Scientist: The target is large ribosomal subunit protein uL13, with this sequence: MIVIDGEGQILGRLASYVAKELLKGNEVVVFNCDGIVVTGNPKNIKERFKEKRDRGDPHHGPYYPRRSDGIFRRSVRGMLPRKKARGREAFKRLKVYKGNPLGLEGIKVSKTKDEITCKSLTLAEITKVLGD

The binder is an antibody Fv that starts as: VH: DVQLQESGPSLVKPSQTLSLTCSVTGDSISKKAWSWIRKFPGNRLEYMGYVARLDYSDYNPSLKSRISITRDTSKNQYYLDLNSVTTEDTATYYCANGGFEYWGQGTLVTVSA VL: DIVLTQSPATLSVTPGNSVSLSCRASQSILYNLHWYQQKSHESPRLLIKYADELMSGIPSRFSGSGSGTDFTLSINSVETEDFGMYFCQQSLKRIPTFGGGTKLEIK

Computed backbone of the complex, before any changes:
């Protein structure tokens, strides 16, 4: 079982690492999903996520998640071969949490995003835009 | 501020159980993980294990058959029990939080006939 | 088990000079390497988390760098209170392990 602290971790890099570990057969837990970051211009990030939210219609799914744990889970799902049993079984080994329910320490897969010169938003900030 | 304090015997005979208490102040132990670490003569540090919320625990495999880490949230304390000790268990024992940010002062336990 | 090898075992330095302490992991631990100071008769003190994140209250003369297998703790302009033992610790695996330590002593 691999326990990952999502705080300050970049969404795409973290999701890619998690997908690879899941496909190896490892169980993976990701916590502090609120603190996961998306790098780039904040205006463009907000527009992209609003567009994802707005694509759904009341009669046809899938609907885009509005919580940080759901957003992260969806990103990992998109990196797995869901048409194959091994991809579906890998996805079942993933547990995600908005906070840290067991109070555990976790690993980091890349440097924490704390540089002033690199623009970003946390998933917590993005979920506020989505109406969470 | 979070403070941790170890207590228990300083001398234990071989084959007995070493029992230590960690008293925590400045935070509740109920929702977080709490660890035991020991330092042998010669400055070698060894992680022993933790207890967490819902009494979830995990131990160093080298100790798994002999170690138990438990807690009492009403007293805000957690405990180390190490069974069947030998002279090789002589060490300074520390309690620490899950992130090793806060440590107790350490207590030297000598195992001697 | 992930083995952490610290070098040198002992480092003698005159106060005011700068030093670097090495920690090498037997396999990649990404950024999951933490640095501690332990002075005589004291508990370990966490200096740096995740290779380069300086803990609150630790003097800025301390810094960390590295990733993967090779990590460095740097102390710019060593002060007399800096002498003691320094340990690295990995958290990548379920069971953390510690390096054997580097003793920083006055030259």
């Amino acid at each position: 079982m691999i326990v990952i602290d999502g705080e300050g971790q970049i969404l795409g890099r973290l999701a890619s690492y998690v997908a690879k570990e899941l496909l190896k057969g490892n169980e993976v837990v990701v916590f502090n999903c609120d603190g996961i970051v998306v790098t780039g211009n904040p205006k463009n990030i907000k527009e992209r996520f609003k567009e994802k939210r707005d694509r759904g219609d009341p009669h046809h799914g899938p609907y885009y998640p509005r919580r940080s744990d759901g957003i992260f889970r969806r990103s990992v799902r998109g990196m797995l071969p869901r048409k194959k049993a091994r991809g579906r079984e890998a996805f079942k080994r993933l547990k995600v949490y908005k906070g840290n329910p067991l109070g555990l320490e976790g690993i980091k897969v890349s440097k924490t995003k704390d540089e002033i010169t690199c623009k970003s938003l946390t998933l917590a900030e993005i979920t506020k835009v989505l109406g969470d | 501020d979070v403070q941790l304090q170890e207590s228990g015997p300083s001398l234990v005979k071989p084959s007995q159980t070493l029992s230590l208490t960690c008293s925590v102040t400045g935070d509740s132990i109920s929702k977080k993980a709490w660890s035991w670490i020991r330092k042998f003569p010669g400055n070698r540090l060894e992680y022993m294990g933790y207890v967490a919320r819902l009494d979830y625990s995990d131990y160093n495999p080298s100790l798994k058959s002999r170690i138990s880490i438990t807690r009492d949230t009403s007293k805000n304390q957690y405990y180390l029990d190490l069974n069947s000790v030998t002279t090789e268990d002589t060490a300074t024992y520390y309690c620490a939080n899950g992130g090793f940010e806060y440590w107790g002062q350490g207590t030297l336990v000598t195992v001697s006939a | 088990d992930i083995v952490l090898t610290q070098s040198p075992a002992t480092l003698s330095v005159t106060p005011g000079n700068s030093v670097s302490l090495s920690c090498r992991a037997s396999q990649s631990i990404l950024y999951n390497l933490h640095w501690y100071q332990q002075k005589s008769h004291e508990s370990p003190r966490l200096l740096i988390k995740y290779a380069d994140e300086l803990m609150s209250g630790i003097p800025s003369r301390f810094s960390g760098s590295g990733s993967g297998t090779d990590f460095t703790l740097s102390i710019n302009s060593v002060e007399t209170e800096d002498f003691g033992m320094y340990f690295c610790q990995q958290s990548l695996k379920r069971i953390p392990t510690f390096g054997g330590g580097t003793k920083l002593e006055i030259k």

Where do the two meet?

Colleague: Mostly along a target loop running from Asn100 to Lys111. Antibody residues carry H: or L: for the heavy or light chain and are numbered sequentially along each; target residues have no prefix. H:Tyr50 rests against Leu104, H:Arg53 against Leu102, and L:Leu30 against Tyr17 and Val109, while L:Asp52 forms a salt bridge with Lys111. All structures and effects on binding here are computed predictions, not measurements.

Scientist: What happens with histidine in place of L:Tyr31, in CDR-L1?

Colleague: Predicted binding is reduced. The tyrosine lies against Ser110 and Lys111, whereas histidine only grazes Val109. The smaller ring seems to cover this stretch poorly in the starting pose. The starting design remains the running best.

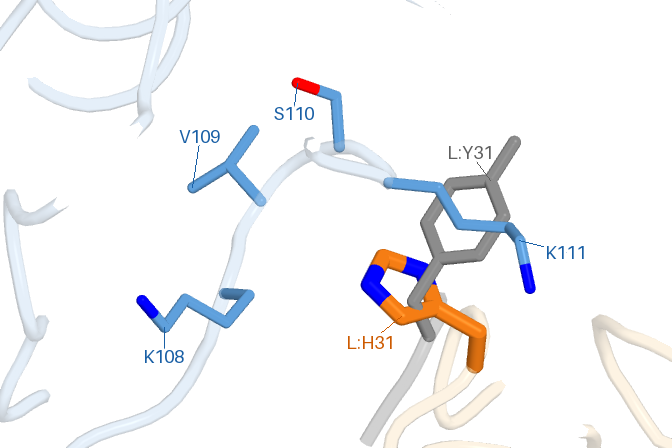
Histidine in place of L:Tyr31 near target Lys108 to Lys111, with the old side chain gray, the new one orange and target residues blue. Each close-up shows one of several predicted models, with close polar atoms joined by dashes; the text follows the consensus of the predictions, so the two can differ.

Scientist: And glutamate in place of H:Gly98, in CDR-H3?

Colleague: That is predicted to destabilize the complex greatly, so glycine stays. The glycine just brushes Glu105, and the mutant has no reliable pose from which to read contacts. Repulsion between neighboring negative charges is a plausible cause.

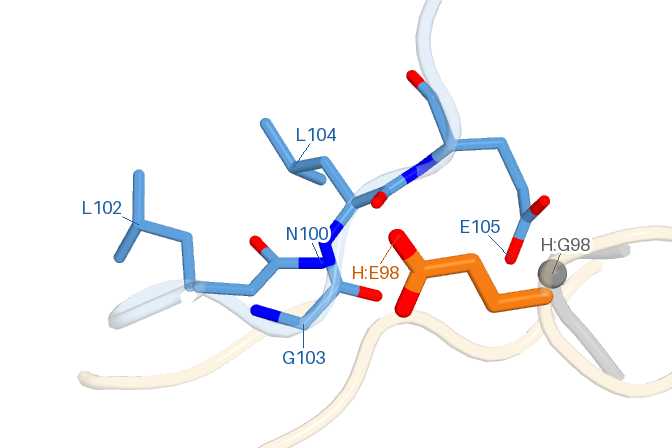
Glutamate in place of H:Gly98, laid onto the earlier design's pose, with target Asn100 and Leu102 to Glu105.

Scientist: What about valine in place of H:Ala33, in CDR-H1?

Colleague: This design has reduced predicted binding and is set aside. Alanine's backbone hydrogen-bonds to the backbone of Gly103; valine trades that for contact with Leu104. Valine branches right beside the main chain, which may make a close approach to the loop awkward.

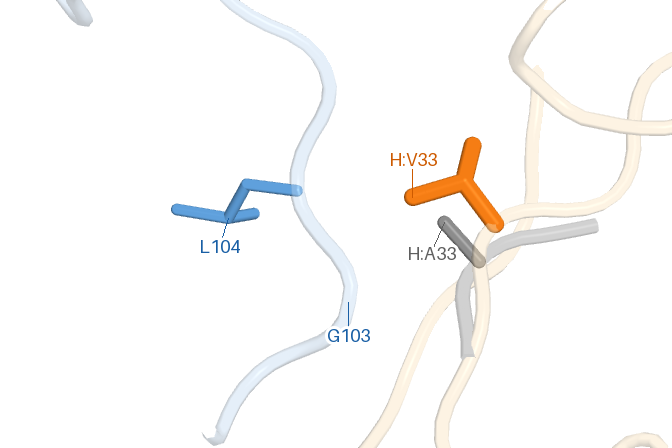
Valine in place of H:Ala33, with target Gly103 and Leu104.

Scientist: How does serine in place of L:Arg94, in CDR-L3, fare?

Colleague: It is predicted to stabilize the complex, and this design becomes the running best. Arginine has no lasting contact with the target, while serine makes a backbone-to-backbone hydrogen bond with Met1. A short side chain probably lets CDR-L3 approach the target's N-terminus.

Other contacts shift too. L:Lys93 meets Ile2, H:Tyr56 meets Leu104, and H:Arg53 gains a backbone-to-backbone hydrogen bond with Leu102. Meanwhile, L:Asn32 loses its hydrogen bond to the Lys108 backbone, and L:Tyr50 lets go of Gly106 and Lys108.

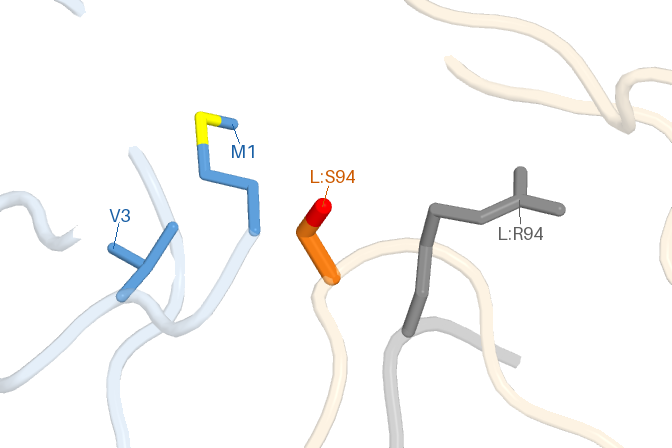
Serine in place of L:Arg94, with target Met1 and Val3.

Scientist: With that serine present, what does histidine in place of L:Tyr31 do?

Colleague: Predicted binding is about unchanged, and tyrosine is retained. Here tyrosine lies along Val109, Ser110 and Lys111 and hydrogen-bonds to the backbones of Lys108 and Ser110. Histidine keeps the bond to Lys108 and the packing against Ser110. That is more than it holds in the starting background, which may be why the same mutation is now tolerated.

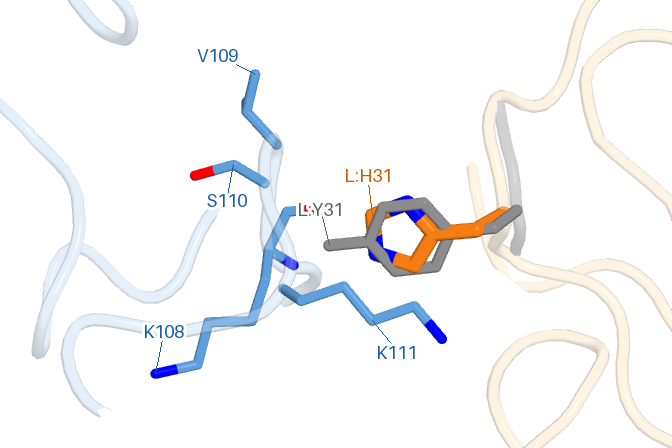
Histidine in place of L:Tyr31, with target Lys108, Val109, Ser110 and Lys111.

Scientist: Back in CDR-H3, what about leucine in place of H:Gly98?

Colleague: It leaves predicted binding much the same, so the running best keeps glycine. Leucine reaches Leu104 and Glu105, where glycine hardly makes contact, but H:Ala33 loses its bond to Gly103 and H:Tyr56 leaves Leu104. The gains and losses may cancel. Since leucine is accommodated, glutamate's trouble looks more like charge than size, although the backgrounds differ.

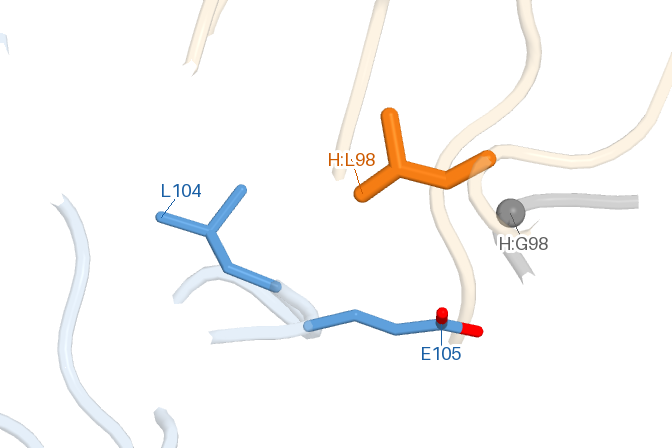
Leucine in place of H:Gly98, with target Leu104 and Glu105.

Scientist: And asparagine in place of L:Ser91, in CDR-L3?

Colleague: The mutation is predicted to destabilize the complex and is dropped. Serine skims Ile107, and asparagine skims both Glu105 and Ile107. L:Asn32 regains its bond to the Lys108 backbone, and L:Tyr50 returns to Gly106 and Lys108. These contacts do not explain the decline.

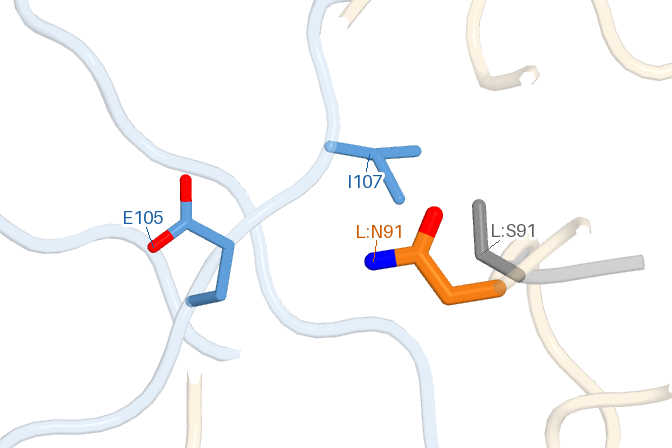
Asparagine in place of L:Ser91, with target Glu105 and Ile107.

Scientist: What does phenylalanine in place of L:Tyr31 give?

Colleague: Essentially unchanged predicted binding, so tyrosine stays. Phenylalanine lacks the hydroxyl and loses the hydrogen bonds to the Lys108 and Ser110 backbones, but its ring lies along Lys108 through Lys111. This suggests that those bonds are dispensable when the ring covers the stretch well.

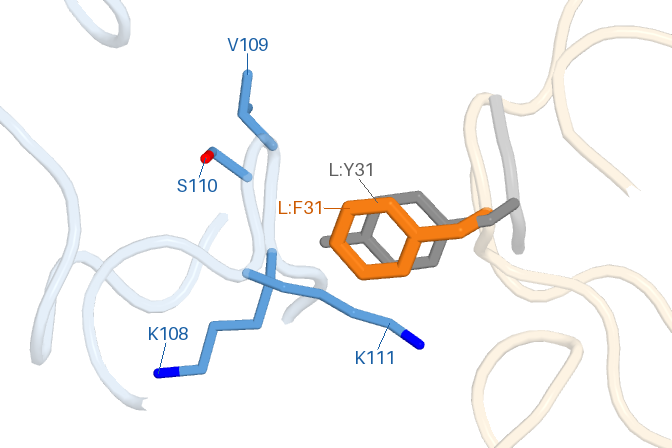
Phenylalanine in place of L:Tyr31, with target Lys108 to Lys111.

Scientist: How about methionine in place of L:Ser94?

Colleague: Predicted binding is reduced, and serine is kept. Methionine preserves the backbone bond with Met1 and adds packing against Met1, Val3 and Leu104, but H:Tyr56 loses its own contact with Leu104. The long side chain may intrude where the heavy chain would sit. With arginine and methionine both behind serine, this position appears to prefer something small.

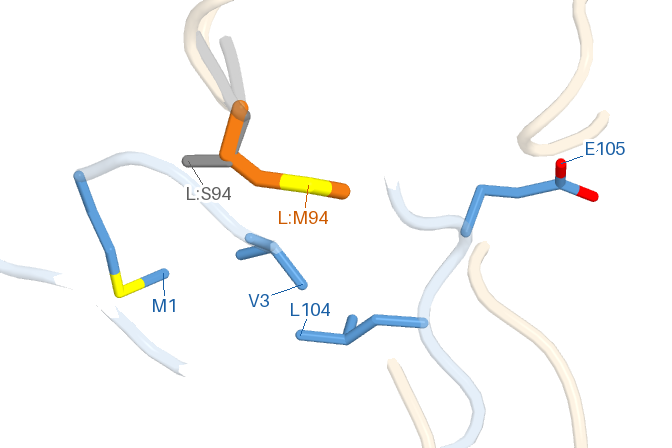
Methionine in place of L:Ser94, with target Met1, Val3, Leu104 and Glu105.

Scientist: Next door, what happens with phenylalanine in place of L:Lys93?

Colleague: There is no real change in predicted binding, and lysine remains. Lysine already rests against Ile2, and phenylalanine adds Met1 and Asn26. Either lysine's hydrocarbon stem or a ring can presumably cover Ile2, and the broader contact brings no evident benefit.

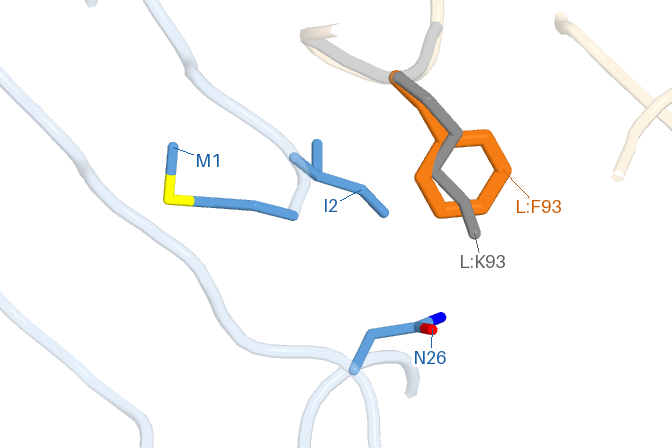
Phenylalanine in place of L:Lys93, with target Met1, Ile2 and Asn26.

Scientist: And glutamine in place of H:Ala33?

Colleague: Predicted binding is improved, making this design the running best. Glutamine keeps alanine's backbone bond with Gly103, and it also lies against Glu105 and hydrogen-bonds to that residue's backbone. Unlike valine, it is unbranched near the main chain and has a polar tip, which likely lets it reach along the loop without crowding it.

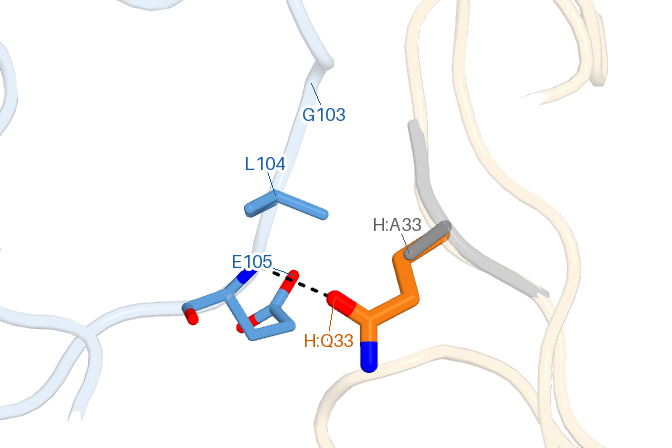
Glutamine in place of H:Ala33, with target Gly103, Leu104 and Glu105.

Scientist: On that background, how does histidine in place of L:Tyr31 fare?

Colleague: Predicted binding holds roughly steady, and the mutation is not carried forward. Tyrosine here contacts Val109, Ser110 and Lys111 and hydrogen-bonds to the Lys111 backbone. Histidine retains only packing against Lys111, so the contacts do not account for the tie. Perhaps the interface now depends less on this position.

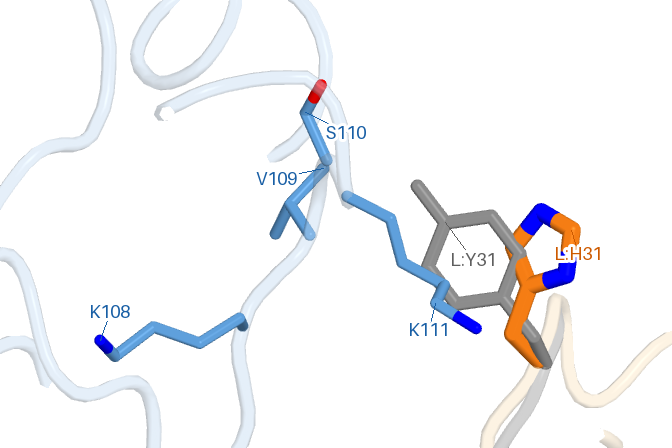
Histidine in place of L:Tyr31, beside the target stretch from Lys108 to Lys111.

Scientist: What about leucine in place of L:Asn32, in CDR-L1?

Colleague: That is predicted to stabilize the complex, and the design takes over as the running best. Both residues sit against Ile107. Asparagine no longer has its starting hydrogen bond to Lys108, so a similarly sized nonpolar side chain probably suits the isoleucine better than an amide does. The gain comes despite L:Tyr31 losing contact with Val109 and L:Tyr50 losing a backbone hydrogen bond to Lys111.

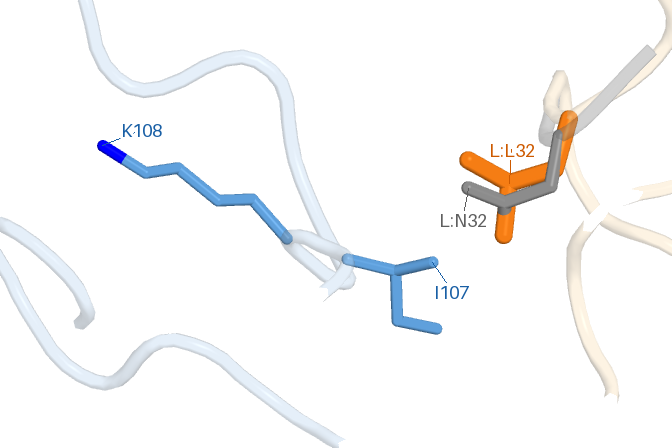
Leucine in place of L:Asn32, with target Ile107 and Lys108.

Scientist: And phenylalanine in place of L:Leu32?

Colleague: Predicted binding is sharply reduced, so leucine stays. Leucine fits against Ile107, but the phenylalanine design cannot be placed on the target with confidence. The likeliest reading is that the larger, rigid ring overfills the space.

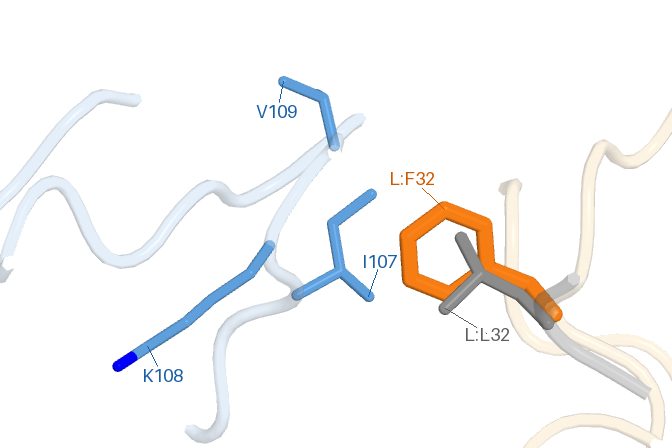
Phenylalanine in place of L:Leu32, laid onto the earlier design's pose, with target Ile107, Lys108 and Val109.

Scientist: Which design is best overall?

Colleague: The one with serine in place of L:Arg94, glutamine in place of H:Ala33 and leucine in place of L:Asn32. Its predicted binding is greatly improved over the start, and its interface is modelled with confidence. Its sequence is: VH: DVQLQESGPSLVKPSQTLSLTCSVTGDSISKKQWSWIRKFPGNRLEYMGYVARLDYSDYNPSLKSRISITRDTSKNQYYLDLNSVTTEDTATYYCANGGFEYWGQGTLVTVSA VL: DIVLTQSPATLSVTPGNSVSLSCRASQSILYLLHWYQQKSHESPRLLIKYADELMSGIPSRFSGSGSGTDFTLSINSVETEDFGMYFCQQSLKSIPTFGGGTKLEIK

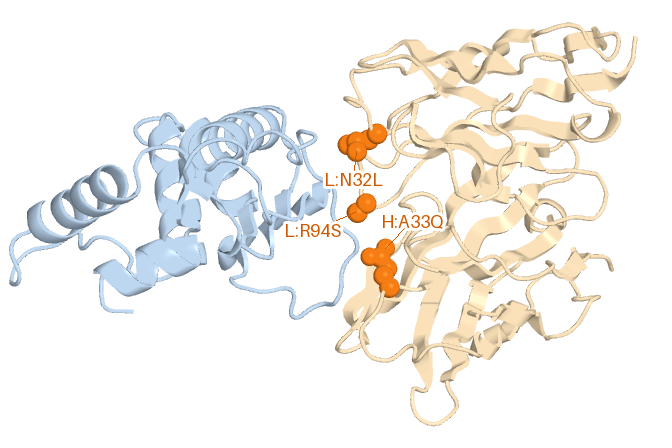
The whole final complex, with the target pale blue, the binder pale orange and the side chains that differ from the start as orange spheres.

Scientist: So what does this target want from a binder?

Colleague: The predictions favor covering its nonpolar side chains while hydrogen-bonding to its exposed backbone. In the best design, H:Tyr50, H:Arg53 and H:Tyr56 together cover Leu102 and Leu104, L:Leu30 covers Tyr17 and Val109, and L:Leu92 and L:Lys93 cover Ile2. L:Asp52 pairs with Lys111. Of these, only L:Lys93 is varied, so the others' roles rest on the modelled structure alone.

The predicted gains come from a small residue at L:94 whose backbone can meet Met1, a slender polar one at H:33 that reaches the Glu105 backbone, and a medium-sized aliphatic one at L:32 against Ile107. Once L:Ser94 is present, L:31 accepts tyrosine, phenylalanine or histidine, and L:93 accepts lysine or phenylalanine.

The predictions disfavor a negative charge at H:98 near Glu105, valine at H:33, asparagine at L:91, long side chains at L:94 and a bulky ring at L:32. They favor side chains matched to the local space and polarity over those that simply touch more of the target.